Scientist: The site on TsaE, the tRNA threonylcarbamoyladenosine biosynthesis protein from Alphaproteobacteria, mixes exposed loop backbone, charged side chains and hydrophobic patches. A binder must compensate for the water it displaces from polar groups while fitting the greasy surfaces beside them.

The target is: MMLENLAATEALAARLAALARPGDAILLSGELGAGKSAFARAFLRAAAGDPALEVPSPTFTLVQSYALPGGGQVHHLDLYRLGDASELAELGFEELAQDIMLIEWPERMDETPPGALRLQLSILDDDRREARLDGWEGRL

The starting 65-residue minibinder is: MSNTKRELKLVEELAEIIKNAKSEEEAYALAKAYVYANVEESEDSYMDKDEIIKGSLYVWDKKYN

Computed backbone of the complex, before any changes:
Amino acid sequence: MMLENLAATEALAARLAALARPGDAILLSGELGAGKSAFARAFLRAAAGDPALEVPSPTFTLVQSYALPGGGQVHHLDLYRLGDASELAELGFEELAQDIMLIEWPERMDETPPGALRLQLSILDDDRREARLDGWEGRL
Amino acid sequence: MSNTKRELKLVEELAEIIKNAKSEEEAYALAKAYVYANVEESEDSYMDKDEIIKGSLYVWDKKYN
Repeated sequence: MMLENLAATEALAARLAALARPGDAILLSGELGAGKSAFARAFLRAAAGDPALEVPSPTFTLVQSYALPGGGQVHHLDLYRLGDASELAELGFEELAQDIMLIEWPERMDETPPGALRLQLSILDDDRREARLDGWEGRL
Repeated sequence: MSNTKRELKLVEELAEIIKNAKSEEEAYALAKAYVYANVEESEDSYMDKDEIIKGSLYVWDKKYN
């Protein structure tokens, strides 16, 4: 689908946040400037019910976790710096996977969560982006 | 120049500024210091300070590491 501007990227994020349930994962890919950080921020703000929520990048921490209204959590992962698959186990990935996960750089994983939504963002021009979604059939 | 083109150009320039970093941690620290001292953030931008910093690390890692 085409995203006309930043607001369209943010609207997609909010829509997916409303559909996400414990055990779900969103695998976020895209080139630099395609809108991954904007998507992640809008997703987490919508999921947390806090439009002013600060969403720092988990570049060095690998994981940043956010509490949801009514219980549960969303885990924001950036796997760019992941050394090998054993580091996921050390982070407690199996426990994180029981909640909602938003995963940047999923290419660093040997295996991705079953049933995950794959979202690829691409630059079309200065204002426009493209979103390719694979997974969550019947839920979108 | 559009915000996206300006930000991507800044990312390339920043990778050059930090090119002699001895480690990924040093590259990150140098990029962060530069961005926080020199870059104004726009609310309507696809890339915030954190993404500019991360992008410079990606370019640095590919070109110089």

What is our evidence?

Colleague: Both the structures and the binding changes come from computation, not measurement.

Scientist: What's the verdict on D50E, in the binder's third helix?

Colleague: Neutral. Predicted binding is about the same. The longer acid gives up a hydrogen bond to the backbone of target S57 and makes one to target T59, plausibly an even trade. The starting design remains the running best.

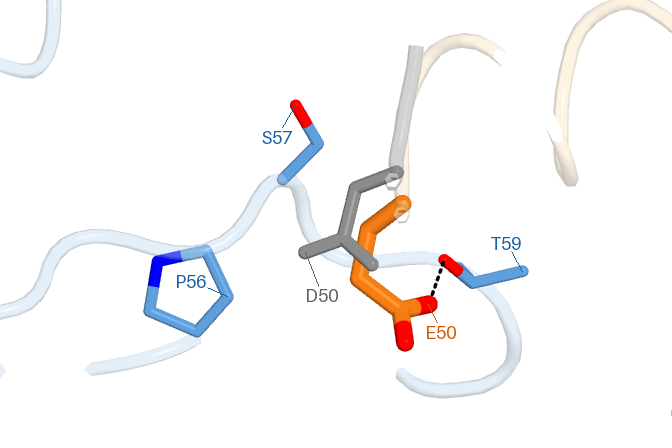
D50E near target P56, S57 and T59, with the old side chain gray, the new one orange and target residues blue. Only one of the repeated predictions is pictured each time, with dashes for its possible hydrogen bonds; the text follows the consensus of the predictions, so the two can differ.

Scientist: Do G55D and L57W together, in that same helix, leave affinity intact?

Colleague: No, predicted affinity actually increases. D55 rests against target L32, which glycine only grazes. Where leucine just brushes target Y80, the broad tryptophan ring meets target T59, F60, Y80 and R81. Fuller packing probably helps, though this candidate cannot apportion the credit. Both replacements carry forward.

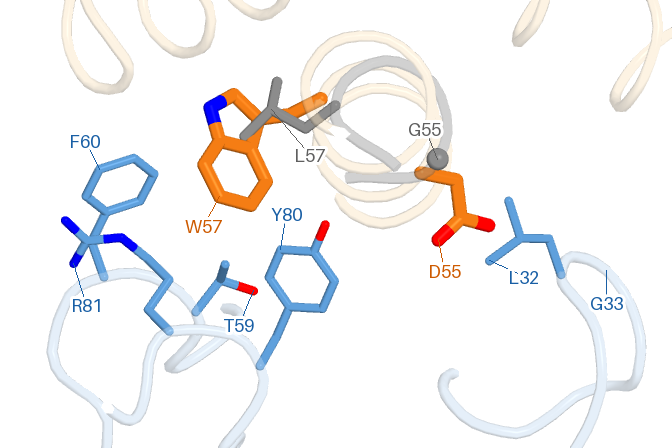
G55D and L57W with target L32, G33, T59, F60, Y80 and R81.

Scientist: Quick sanity check on K54N, also in helix three: gain, loss, or wash?

Colleague: A predicted wash. Lysine pairs with target E104 and contacts target S37 and T59, while asparagine hydrogen-bonds to target S57 instead. The salt bridge seems dispensable in this setting. K54 stays.

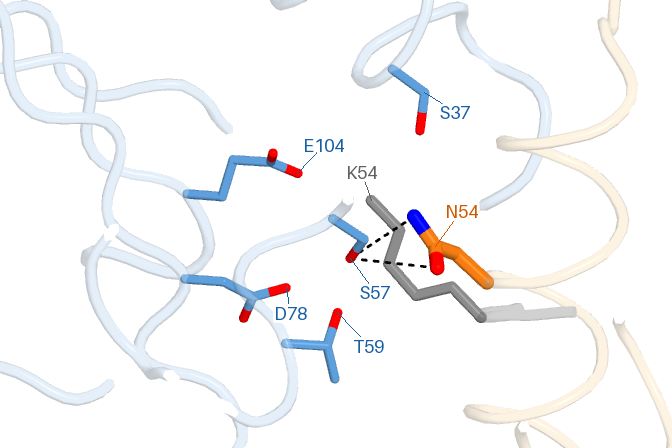
K54N with target S37, S57, T59 and E104.

Scientist: Does the Y28I candidate, altered in helix two, bind the target more tightly than the running best?

Colleague: No, modelled binding is essentially unchanged. Either side chain leans on target F60, suggesting that this contact needs no aromatic ring. Y28 stays.

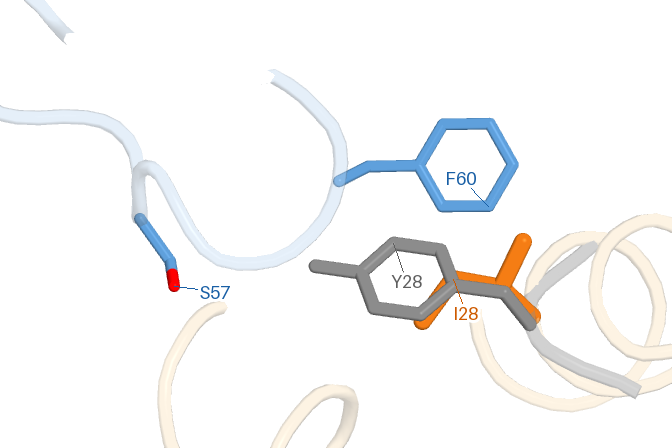
Y28I beside target S57 and F60.

Scientist: What's the verdict on D55E, in helix three?

Colleague: Neutral, by prediction. Glutamate still touches target L32 and adds a salt bridge to target K36, but binder E25 loses its bridge to target R81. These may cancel, and D55 is retained.

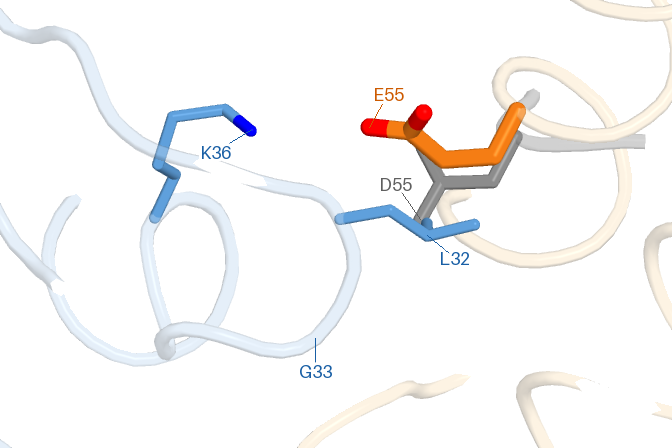
D55E with target L32, G33 and K36.

Scientist: Does E51S, a helical turn earlier, leave affinity intact?

Colleague: No, computed affinity rises. Here glutamate merely lies against target S37, whereas serine hydrogen-bonds to it. Taking a charge out of water without good partners is costly, so the small hydroxyl may suit this arrangement better. S51 joins the running best.

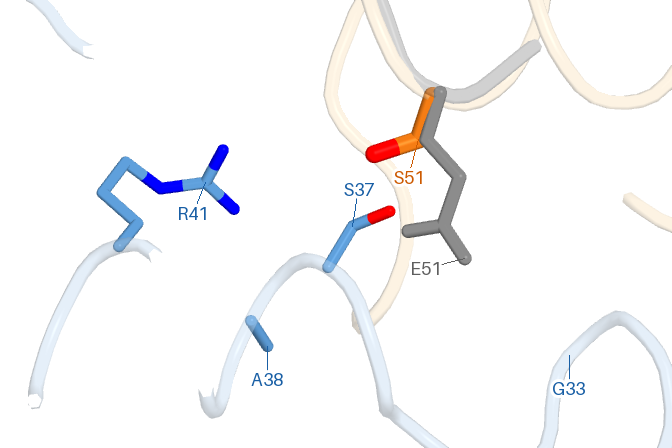
E51S with target G33, S37, A38 and R41.

Scientist: Quick check on D61E, late in helix three: gain, loss, or wash?

Colleague: A wash in the model. Both acids touch and hydrogen-bond to target Y80, so extra length appears to offer nothing. D61 stays.

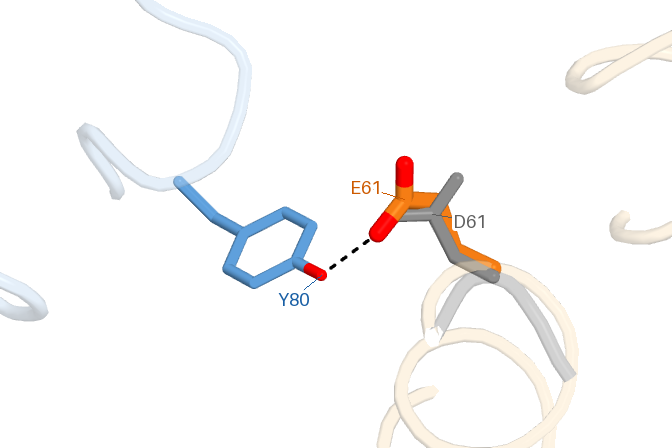
D61E beside target Y80.

Scientist: With L8F in helix one and E24K in helix two, is binding tighter than for the running best?

Colleague: No, predicted binding is weaker. Phenylalanine keeps the contact with target L32 and extends to target G33 and I123. K24 still touches target F60, but the salt bridge to target R81 is gone. Charge reversal is a plausible culprit, although neither replacement is tested alone. Both are dropped.

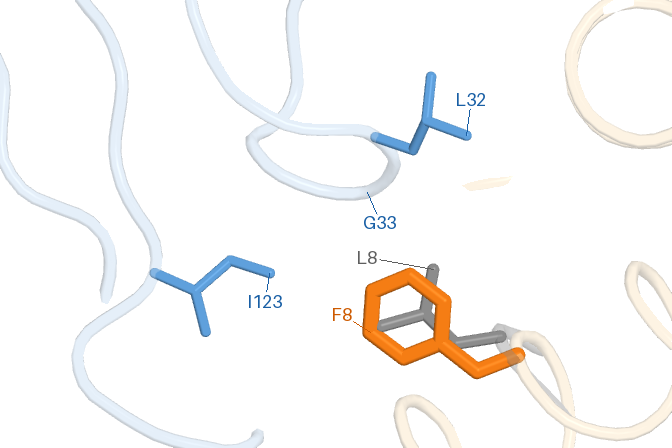
L8F with target L32, G33 and I123.

Scientist: What's the verdict on Y46I, in the loop before helix three?

Colleague: Neutral, with expected binding unchanged. Tyrosine's hydrogen bonds to the backbone of target N5, L6 and D127 disappear, yet isoleucine nestles against target T9, G35 and R129. Hydrophobic bulk may be enough here. Y46 remains.

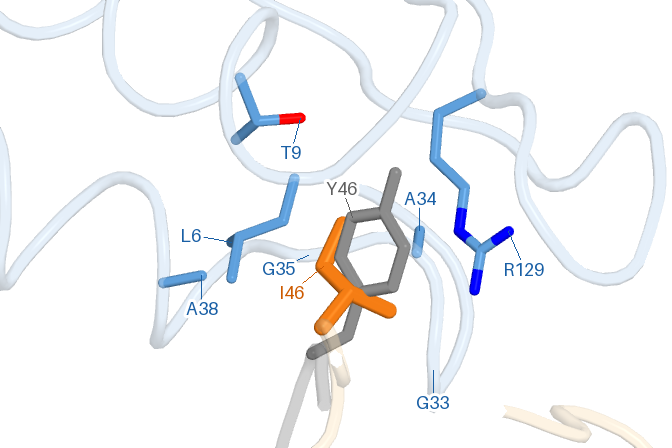
Y46I with target L6, T9, G35 and R129.

Scientist: Does E7H, in helix one, leave affinity where it is?

Colleague: No, predicted affinity increases. Glutamate has no lasting partner on the target, while histidine settles against target G33, whose lack of a side chain lets a ring approach closely. Binder Y46 also picks up target T9, and binder S51 loses its hydrogen bond to target S37, so the effect may extend beyond one contact. H7 carries forward.

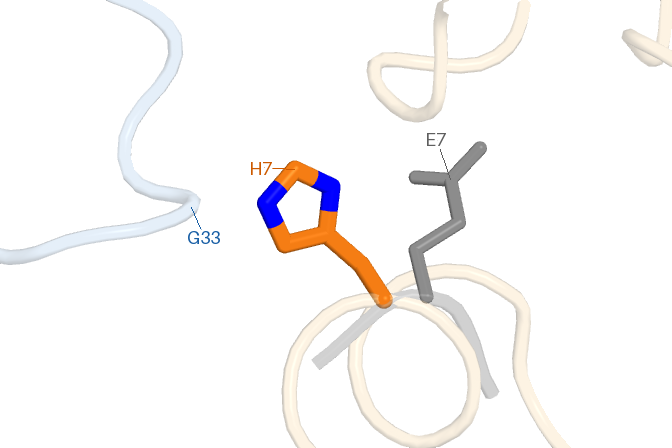
E7H beside target G33.

Scientist: Back in the binder's loop, Y46D: gain, loss, or wash?

Colleague: A large predicted loss. Tyrosine contacts target N5, L6, T9, G35 and R129, while aspartate scarcely reaches L6. Since isoleucine is tolerated, the likely problem is swapping nonpolar bulk for a short, charged group. Y46 stays.

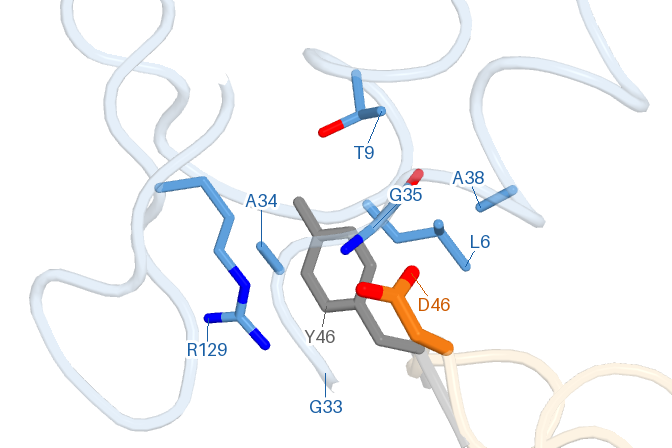
Y46D with target L6, T9, G35 and R129.

Scientist: Does S51E, which returns glutamate to helix three, bind more tightly than the running best?

Colleague: Yes, it is predicted to bind more tightly. Serine by now hardly engages target S37, but glutamate hydrogen-bonds to the backbone of target G33, A34, G35, K36 and S37. A run of backbone NH groups is a classic cradle for an anion. E51 is adopted.

Scientist: Why would both directions be favored?

Colleague: The earlier glutamate, at the point of its replacement, lacks that network. H7 is the only sequence difference between the two settings, so it may help seat the acid, though that is an inference.

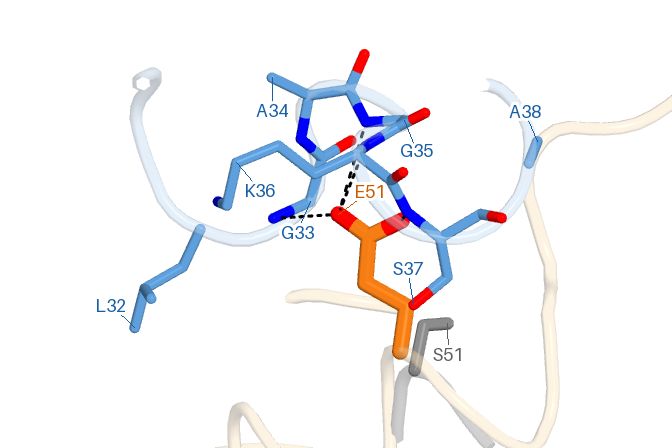
S51E with target G33, A34, G35, K36 and S37.

Scientist: What's the verdict on H7N in helix one with W57L in helix three?

Colleague: Unfavorable, with much weaker predicted binding. Asparagine lets go of target G33, and leucine only skims the patch where tryptophan covers target T59, Y80 and R81. Binder E51 also loses its hydrogen bond to target G33. Either missing ring could be responsible, or both. Neither replacement is kept.

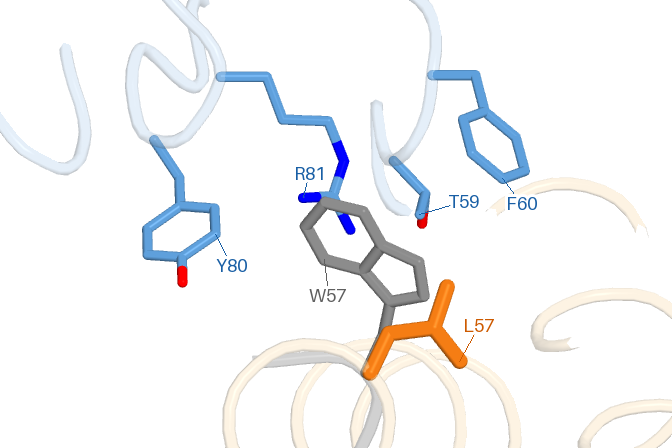
W57L with target T59, F60, Y80 and R81.

Scientist: Does K54A, in helix three, leave affinity intact?

Colleague: No, modelled affinity drops. Alanine forfeits the salt bridge to target E104 and hydrogen bonds to target S37 and S57. Given asparagine's neutral result in an earlier background, polar contacts may matter more than positive charge itself. K54 stays.

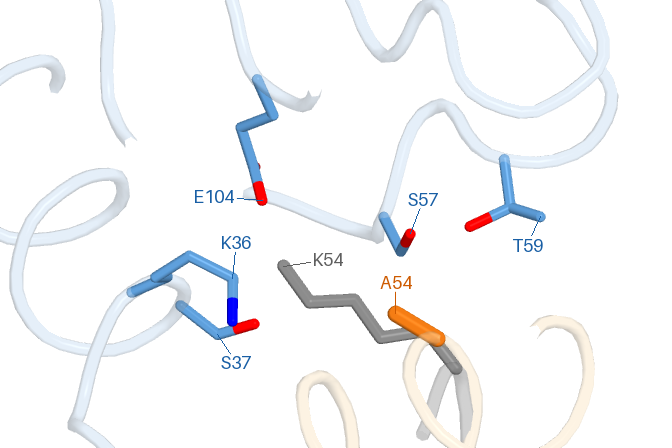
K54A with target S37, S57, T59 and E104.

Scientist: Y28S in helix two plus D48T in the loop before helix three: gain, loss, or wash?

Colleague: A large computed loss. Serine gives up tyrosine's contact with target T59, and threonine cannot replace aspartate's salt bridge to target R41. Farther off, binder T4 loses hydrogen bonds to target D126 and R129. The two replacements' shares are unknown, and both are discarded.

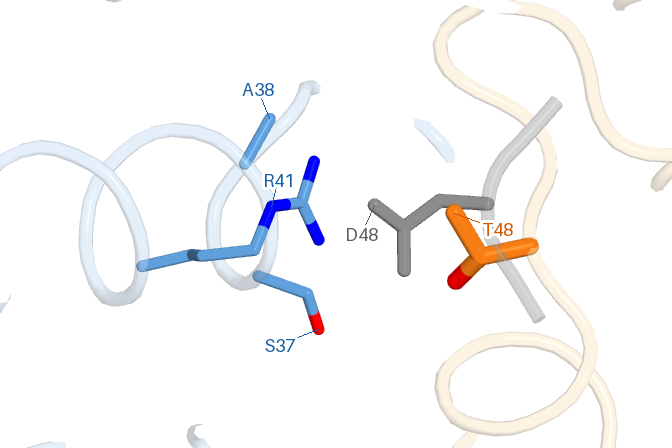
D48T with target S37, A38 and R41.

Scientist: Does the K54E candidate, changed in helix three, bind more tightly than the running best?

Colleague: No, binding is predicted to be weaker. Glutamate preserves hydrogen bonds to target S37 and S57, but puts a negative charge near target E104. Repulsion in place of attraction is the likely cost, so hydrogen bonding alone seems insufficient. K54 is retained.

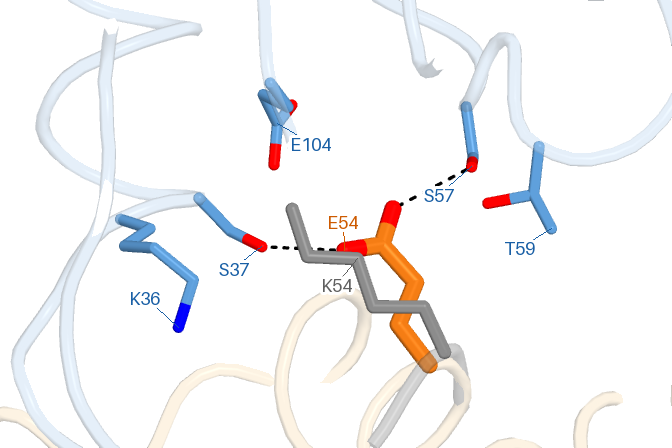
K54E with target S37, S57, T59 and E104.

Scientist: What's the verdict on the neighboring D55G?

Colleague: Strongly unfavorable for predicted binding. Glycine loses the hydrogen bond to the backbone of target G33 and most contact with target L32. Its flexibility may also loosen the helix. This supports a contribution from D55 itself, separate from W57, and the aspartate stays.

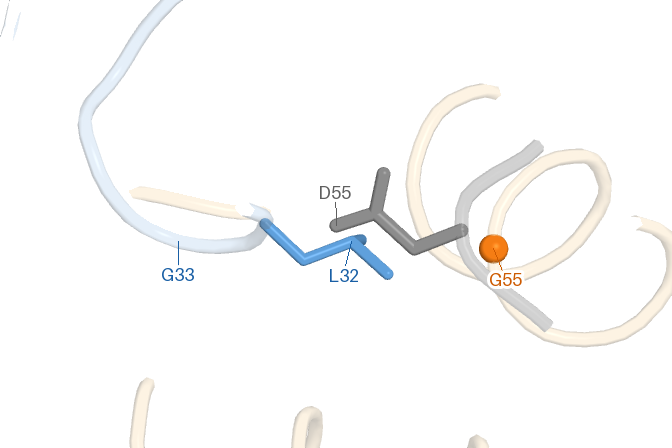
D55G beside target L32 and G33.

Scientist: Which design comes out best overall?

Colleague: The one carrying E7H, G55D and L57W, with position 51 back at glutamate. Its predicted binding is far better than the start's, and its interface is modelled with confidence.

Its sequence is: MSNTKRHLKLVEELAEIIKNAKSEEEAYALAKAYVYANVEESEDSYMDKDEIIKDSWYVWDKKYN

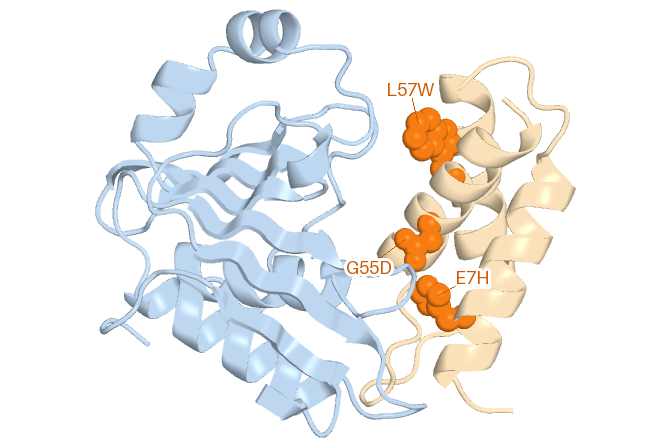
The final complex, with the target pale blue, the binder pale orange and the side chains that differ from the start as orange spheres.

Scientist: So what does this target want from a binder?

Colleague: The predictions favor an interface centered on helix three. They favor glutamate at 51, provided it sits in the target's G33 to S37 backbone cradle, and either acid at 55 against target L32. Position 54 suits a polar, non-acidic residue such as lysine near target E104. Binder W57 and Y58 supply aromatic surface around target Y80, though W57 is never changed alone and Y58 is never varied.

Around that helix, the predictions favor histidine at 7 against target G33 and hydrophobic bulk at 46. Acids at 24 and 48, facing target R81 and R41, look worth keeping, on the evidence of paired replacements only. They argue against aspartate at 46, glycine at 55, and alanine or glutamate at 54. As position 51 shows, a preference deserves rechecking whenever its surroundings change.